Researcher: The target is ferrous iron transport protein A from an Actinomycetota bacterium, and the binder is an antibody Fv.

Target sequence: MTTIATVPPHRTVRVMRVAGGRRLVQRLAALGVVPGASIRVDRASDPALIAVGHTRVAIGRQAARAVEVEEER

Starting design: VH: QVQLVESGGGLVQPGGSLRLSCAASGFTFSENYMSWVRQAPGKGLEWVSAITADGDNTYYADSVKGRFTISRDNSKNTLYLQMNSLRAEDTAVYYCARLGFPGDDEGEYFVWGQGTLVTVSS VL: QSALTQPASVSGSPGQSITISCTGTSSDGKGYNVVSWYQQHPGKAPKLMIYGVSNRPSGVSNRFSGSKSGNTASLTISGLQAGDEADYYCSSFDVSLDRWVFGTGTKVEIK

A model of the two together, with the target as the first chain:
């Protein structure tokens, strides 16, 4: 299973599922990290750097491991 | 009940070295990011360095890269900052801090120790 | 290096409301959940007042509130009291610089 934490840098991925507790899911949803969203992973190492829409944000390792993704192209 | 107690500060000459320590309690140290933040006398807060929970990744402000090394010993619940090639501009109170990121259970903010003073002067 | 811009000082009378601004020079200041605010009394360590733009931690008075509009975050102190006289700093993670940054600091004075 590929997550944000394991994606090679500078890849665009689609969120397939957020595998976590309700609070984690809600906080990631507030960032736009929801199933179907496209995100660019600028750095997968801890902490991860991602771009969601017009916003770039750093997320911690727990969050990065909870977001299951597939590469887009 | 988070407690962070810094030690190792003191007076040192330019070009010298110091090693700061921070004893942590009241939380699971090995699951948390840690950071050093400094404050020069009469000045604002300046982030210095951060380290991931397992110690695998370290980050530094440009002003200290190559001179300072952050490290941790999770078996001793202790954070360290090795400071080499010290300059007068490094004079500051150094705070140990627990640090979180978005998505972390602890939240995306700093929780501070009481600080230790480092004075770099001839 | 880059810092979040705050006014050097803000003053108010007891019981009034004041607002402290924090303006970023980079894009990450627009993230709603990566702005925190700290209160610092002389000789003391900073204390968390607000995180994630507007969340108040347990033990912090509801007189403190945070908000954000565009590239500017704000801390509002209502019912101003003598104990609120301190320095206040905002902080955020600047993704462009790949580092945490602090605001320039604001001294709150009671007049």
């Amino acid at each position: 299973m590929t997550t944000i934490a394991t994606v090679p840098p500078h890849r665009t991925v689609r969120v397939m599922r957020v595998a976590g507790g309700r609070r984690l899911v809600q906080r990631l949803a507030a960032l736009g990290v929801v199933p179907g969203a496209s995100i660019r992973v600028d750095r997968a190492s801890d902490p991860a750097l991602i771009a969601v829409g017009h916003t770039r944000v750093a997320i911690g390792r727990q969050a990065a491991r909870a977001v299951e993704v597939e590469e887009e192209r | 009940q988070v407690q962070l107690v810094e030690s190792g500060g003191g007076l040192v000459q330019p070009g010298g070295s110091l090693r700061l320590s921070c004893a942590a309690s009241g939380f699971t140290f090995s699951e948390n990011y840690m950071s050093w933040v400094r404050q020069a006398p009469g000045k604002g807060l300046e982030w210095v360095s951060a380290i991931t929970a397992d110690g695998d990744n370290t980050y530094y402000a440009d002003s200290v890269k190559g001179r300072f090394t952050i490290s941790r010993d999770n078996s001793k619940n202790t954070l360290y900052l090795q400071m080499n090639s010290l300059r007068a501009e490094d004079t500051a109170v150094y705070y140990c801090a627990r640090l979180g990121f978005p998505g972390d259970d602890e939240g995306e903010y700093f929780v501070w120790g009481q600080g230790t003073l480092v004075t770099v002067s001839s | 290096q880059s810092a979040l811009t705050q006014p050097a000082s803000v003053s108010g009378s007891p019981g009034q409301s004041i607002t402290i601004s924090c303006t970023g020079t980079s894009s990450d200041g627009k993230g709603y959940n990566v702005v925190s605010w700290y209160q610092q009394h002389p000789g003391k360590a900073p204390k968390l007042m607000i995180y994630g733009v507007s969340n108040r931690p347990s033990g912090v008075s509801n007189r403190f509130s945070g908000s954000k509009s565009g590239n500017t975050a704000s801390l509002t102190i209502s019912g101003l009291q003598a104990g609120d006289e301190a320095d206040y700093y905002c902080s955020s993670f600047d993704v462009s610089l790949d580092r945490w940054v602090f605001g320039t600091g604001t001294k709150v004075e009671i007049k």

Where does the antibody sit?

Modeller: Across a target strand that includes R56 to I59, the loop carrying D46 and P47, and helical residues R27, L31 and R61. I label antibody residues heavy or light, numbered sequentially along each chain; unlabelled residues are the target's. Every structure and outcome here is predicted, and nothing is measured.

Researcher: If we make heavy T52N, do we lose affinity?

Modeller: No, predicted affinity is about the same. The CDR-H2 threonine rests against D46, and asparagine adds a hydrogen bond to it. Elsewhere, the heavy D105 backbone gains a bond to R23, while heavy Y33 loses one to the R61 backbone. These may cancel out. The starting design remains the incumbent, our best so far.

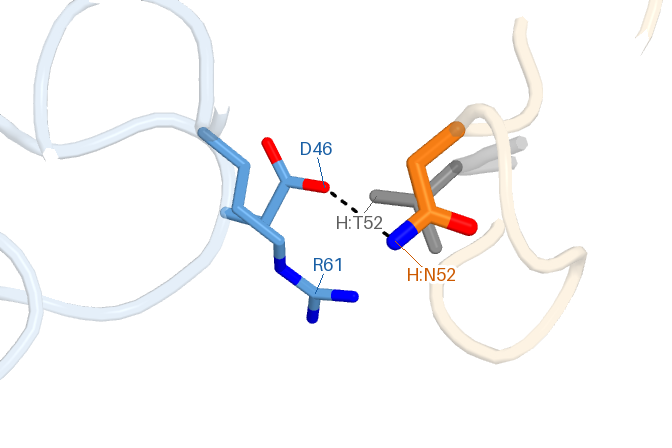
Heavy T52N, with the old side chain gray, the new one orange, and target D46 and R61 blue. Each close-up shows one of several predicted models, with close polar atoms joined by dashes; the text goes by what most predictions agree on, which may be fewer bonds.

Researcher: Does heavy P102I strengthen binding?

Modeller: Yes, it strengthens predicted binding. The CDR-H3 proline touches L31, whereas isoleucine lies against I59 and forms a backbone-to-backbone hydrogen bond with G60. Proline has no amide hydrogen, so replacing it plausibly permits that pairing. Heavy Y33 loses its R61 bond and heavy Y59 its P47 contact, but this variant becomes the incumbent.

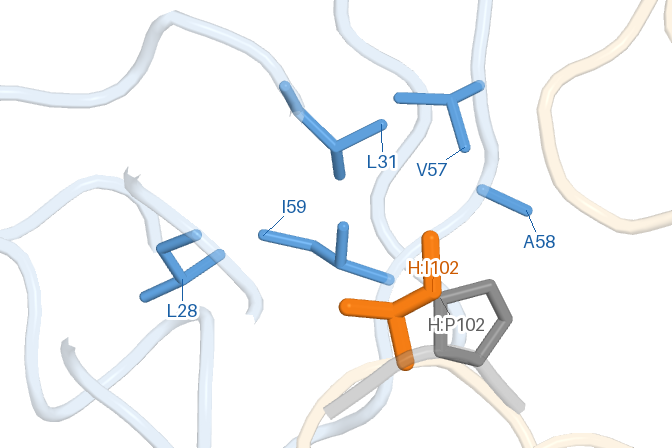
Heavy P102I beside target L31 and I59.

Researcher: Is binding better after heavy E108D, or not?

Modeller: Not better; it is predicted to be about unchanged. The shorter CDR-H3 acid still forms the salt bridge with R27, and heavy I102 now touches that arginine too. Glutamate stays.

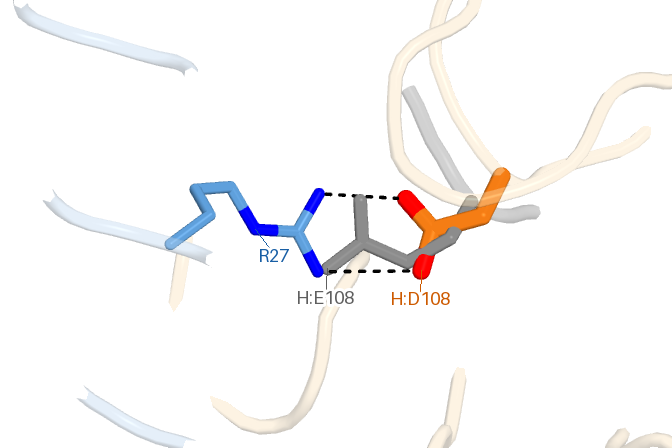
Heavy E108D beside target R27.

Researcher: If we make heavy Y59M/E106G, do we lose affinity?

Modeller: No, we gain predicted affinity. In CDR-H2, tyrosine's hydrogen bond to the D46 backbone gives way to methionine lying against P47, a reasonable nonpolar match. Heavy 106 has no stable contact before or after, and heavy I102 adds one with V57. Neither substitution can be credited alone, and both carry forward.

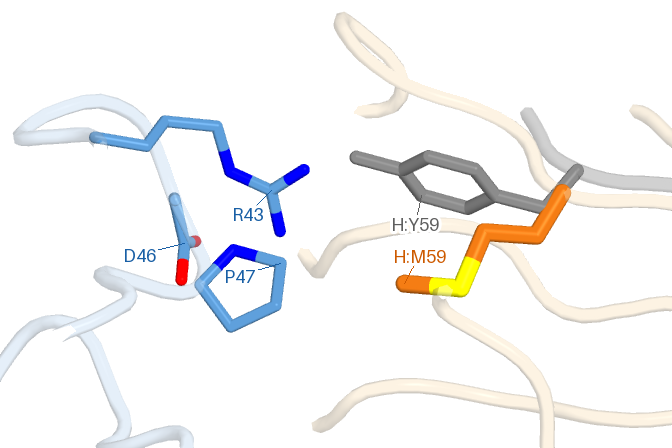
Heavy Y59M near target D46 and P47.

Researcher: Does heavy Y33W strengthen binding?

Modeller: Yes, predicted binding is much stronger. Both CDR-H1 rings hydrogen-bond to D46 and lie against D46 and P47. The broader indole may cover this loop better, though the contacts alone don't explain the gain. Heavy N57 even loses its D46 backbone bond, and heavy F101 and I102 let go of I59 and V57, respectively. This is the new incumbent.

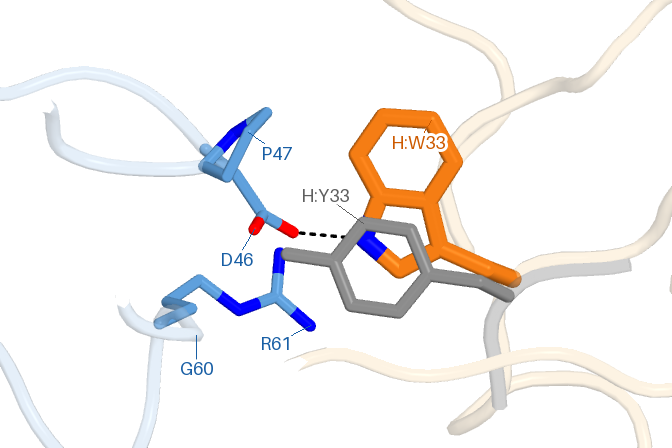
Heavy Y33W with target D46, P47, G60 and R61.

Researcher: Is binding better after light G31K/D98N, or not?

Modeller: No, it's predicted to be far worse. The CDR-L1 glycine only grazes R56, and lysine finds no lasting partner. In CDR-L3, asparagine reduces the salt bridge with R43 to a hydrogen bond. Adding a positive charge and removing a negative one probably suits these arginines poorly, but the two effects aren't separated.

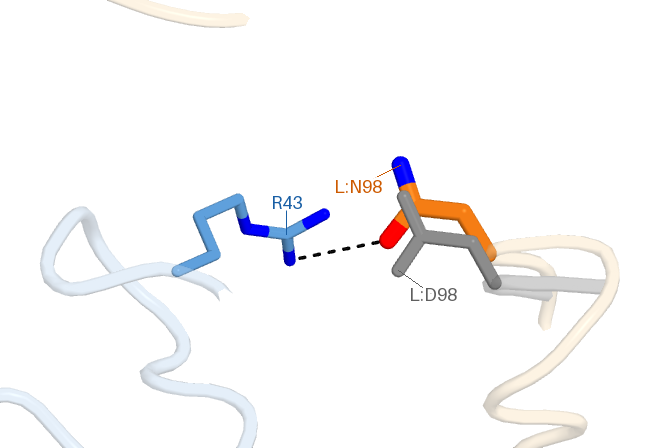
Light D98N beside target R43.

Researcher: If we make light F93V, do we lose affinity?

Modeller: Yes, computed affinity falls sharply. The CDR-L3 phenylalanine rests on A58, while valine makes no stable contact. The pose shifts, and the losses include heavy D54's salt bridge with R61 and heavy F101's contact with A58. The ring may brace the wider interface, and it stays.

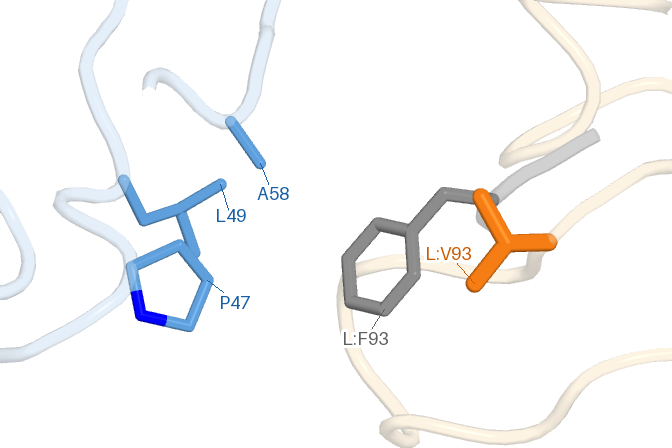
Light F93V near target P47, L49 and A58.

Researcher: Does heavy I102L/light K30F strengthen binding?

Modeller: No, modelled binding gets weaker. Leucine keeps the incumbent isoleucine's contacts with R27, L31, I59 and G60. In CDR-L1, phenylalanine loses lysine's contact with T55. Light Y32 gains D42 and L49, but light N33 loses its backbone bond to R27 and its contact with L31, and light F93 leaves A58. Either substitution could be responsible.

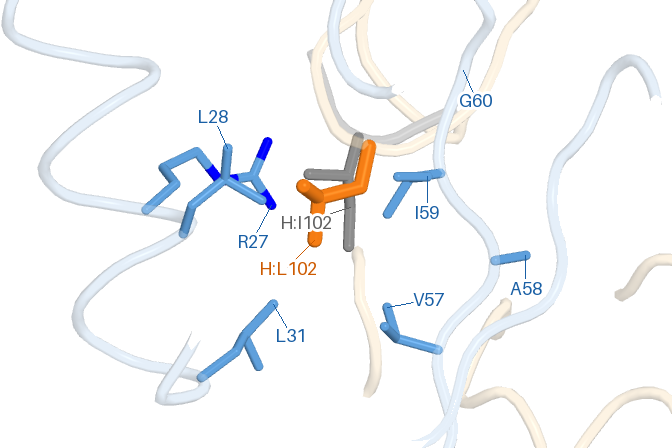
Heavy I102L among target R27, L31, I59 and G60.

Researcher: Is binding better after heavy W33R/E108Q, or not?

Modeller: No, the prediction is much worse. Arginine forms a salt bridge with D46 but gives up tryptophan's packing against D46 and P47. Neutral glutamine loses the R27 salt bridge and merely brushes A58. The new charge pairs, including light D28 with R56, apparently can't compensate.

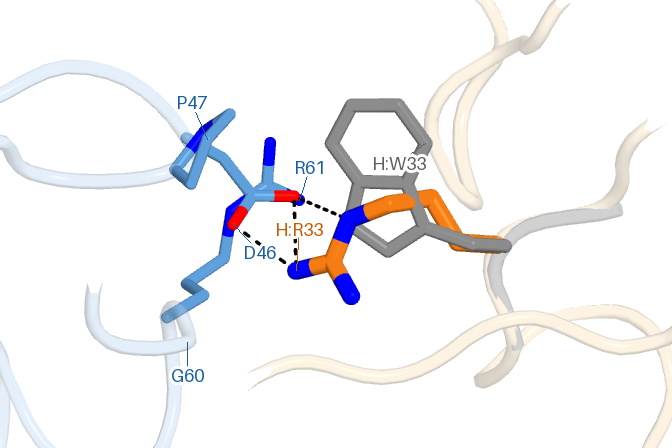
Heavy W33R beside target D46 and P47.

Researcher: If we make heavy G103L/D105G, do we lose affinity?

Modeller: Yes, expected affinity drops steeply. In the incumbent, the glycine skims L24, Q62 and A63, and the aspartate skims Q62. The variant has no reliable pose, so contacts can't explain the result. Removing one glycine and adding another might disturb the shape of CDR-H3.

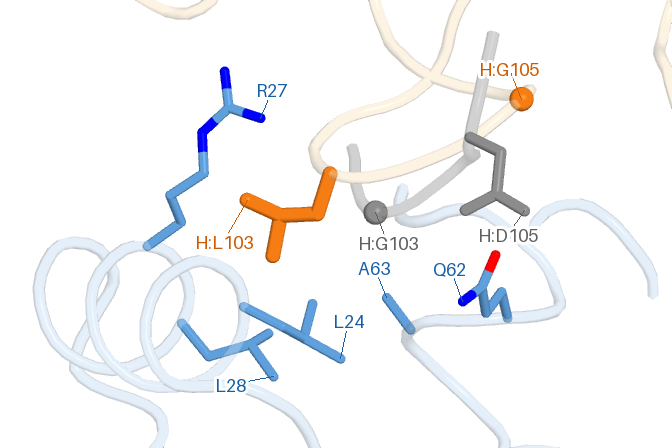
Heavy G103L/D105G near target L24, Q62 and A63.

Researcher: Does heavy I102F/E108D strengthen binding?

Modeller: No, predicted binding weakens. Phenylalanine keeps isoleucine's partners and adds L28, and aspartate still pairs with R27. Light N33 trades R27 and L31 for T55 and R56. Since heavy E108D alone is about neutral in an earlier incumbent, the bulky ring is the likelier cause.

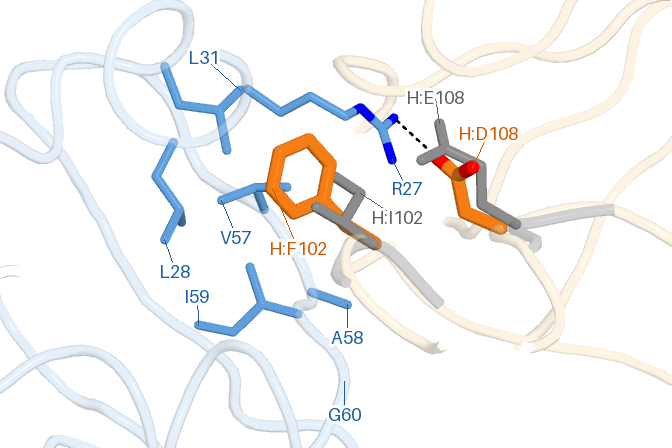
Heavy I102F/E108D with target R27, L28, L31 and I59.

Researcher: Is binding better after heavy W33I, or not?

Modeller: No, it's computed to be far worse. Isoleucine still touches D46 but loses the hydrogen bond and the P47 contact. Heavy E31 gains salt bridges with R61 and R65 without rescuing it. Being hydrophobic seems insufficient here.

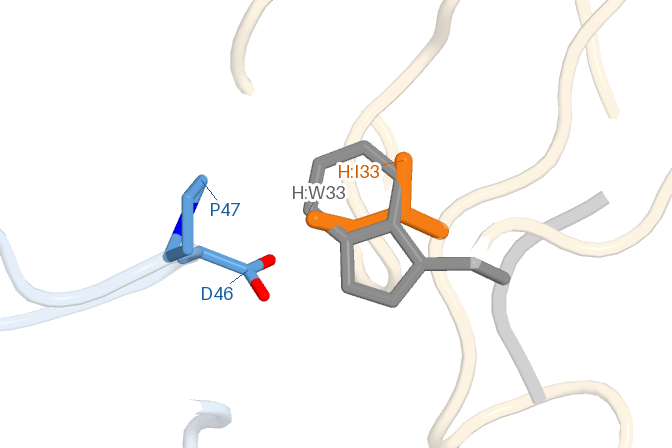
Heavy W33I beside target D46 and P47.

Researcher: If we make heavy F101L, do we lose affinity?

Modeller: Yes, predicted affinity falls a long way. The CDR-H3 phenylalanine spans P47 and A58, whereas leucine touches G60 instead. Heavy I102 and light N33 also lose hold of R27. The flat ring probably bridges the target's loop and strand in a way leucine can't.

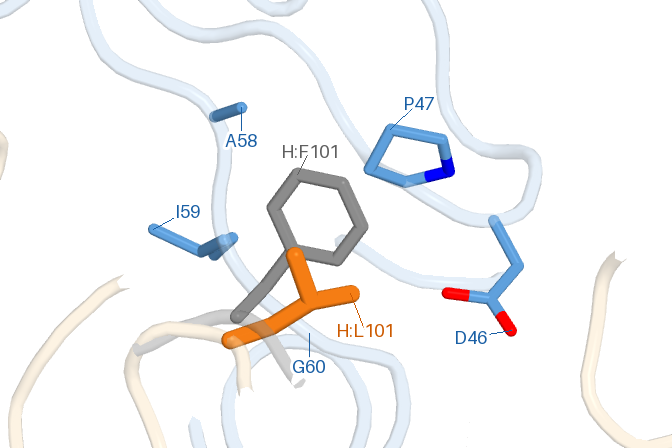
Heavy F101L among target P47, A58 and G60.

Researcher: Does heavy I102W/light G52Q strengthen binding?

Modeller: No, modelled binding gets much weaker. The isoleucine sits among R27, L31 and I59, and the CDR-L2 glycine just reaches R27. Both replacements are larger, so crowding is plausible, but the variant's placement is too uncertain to show new contacts or single out either substitution.

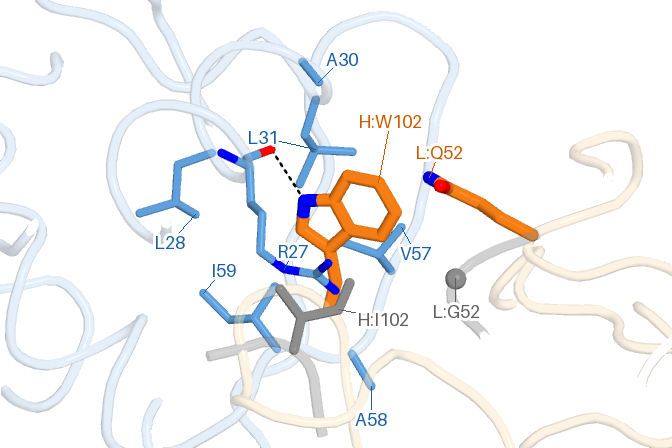
Heavy I102W/light G52Q near target R27, L31 and I59.

Researcher: Is binding better after heavy W33A, or not?

Modeller: No, it's predicted to be far worse. Alanine keeps none of tryptophan's hold on D46 and P47, presumably because it is too short. Heavy T52 and N57 pick up D46, while light N33 loses R27 and L31.

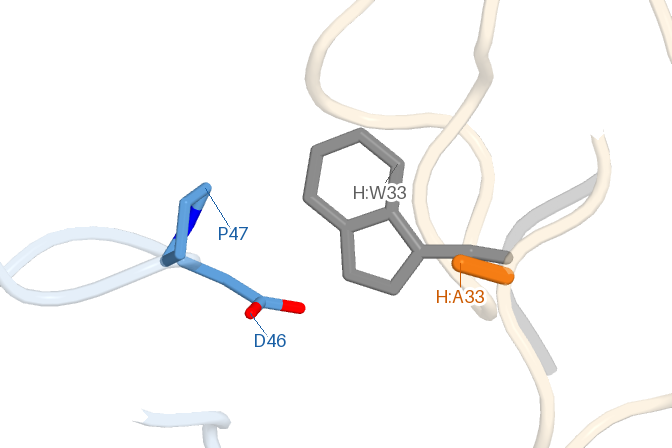
Heavy W33A beside target D46 and P47.

Researcher: If we make heavy W33S, do we lose affinity?

Modeller: Yes, computed affinity falls heavily. Serine also loses D46 and P47, with the same changes elsewhere as alanine. Its hydroxyl can donate a hydrogen bond, but apparently lacks the indole's reach. Tryptophan stays.

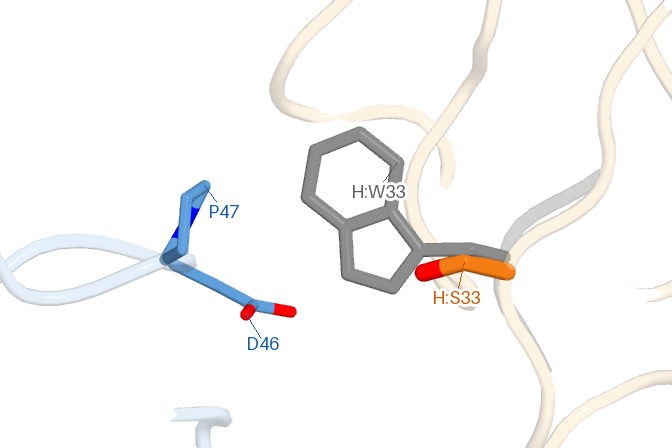
Heavy W33S beside target D46 and P47.

Researcher: Does heavy I102N strengthen binding?

Modeller: No, predicted binding is far weaker, and there is no trustworthy pose to read contacts from. Asparagine is near isoleucine in size, so I infer that its polar amide is a poor match for L31 and I59. The incumbent stands.

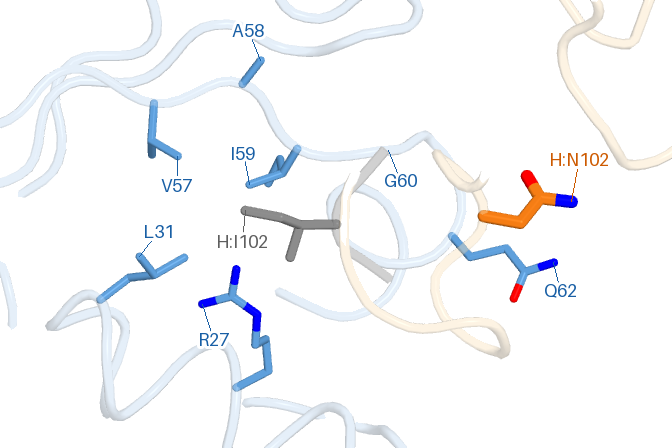
Heavy I102N laid onto the earlier design's pose, near target R27, L31 and I59.

Researcher: Which design is best overall?

Modeller: The one carrying heavy Y33W/Y59M/P102I/E106G, with the light chain unchanged. It is predicted to bind far better than the start, and its interface is modelled with confidence.

Final design: VH: QVQLVESGGGLVQPGGSLRLSCAASGFTFSENWMSWVRQAPGKGLEWVSAITADGDNTMYADSVKGRFTISRDNSKNTLYLQMNSLRAEDTAVYYCARLGFIGDDGGEYFVWGQGTLVTVSS VL: QSALTQPASVSGSPGQSITISCTGTSSDGKGYNVVSWYQQHPGKAPKLMIYGVSNRPSGVSNRFSGSKSGNTASLTISGLQAGDEADYYCSSFDVSLDRWVFGTGTKVEIK

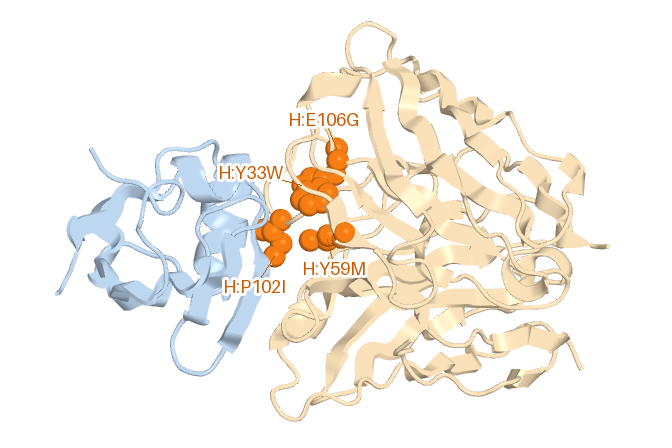
The final complex, with the target pale blue, the binder pale orange, and side chains that differ from the start as orange spheres.

Researcher: What does this target want from a binder?

Modeller: The predictions favor an aromatic core: tryptophan at heavy 33 to bond with D46 and cover P47, phenylalanine at heavy 101 across P47 and A58, and phenylalanine at light 93 on A58. At heavy 102 they favor isoleucine, a medium-sized hydrophobic residue that meets L31 and I59 while its backbone pairs with G60. Heavy M59 on P47 fits too, though its evidence is shared with heavy G106.

Around that core, the favored design sets acids against target arginines: heavy D54 with R61, light D98 with R43, and heavy E108 with R27, where aspartate also appears to serve. The predictions argue against replacing the core rings with smaller or nonaromatic side chains, or putting a polar residue at heavy 102. Less certainly, because those substitutions come in pairs, they also discourage large rings at heavy 102, bulk at heavy 103, and neutralizing the acids that face the arginines.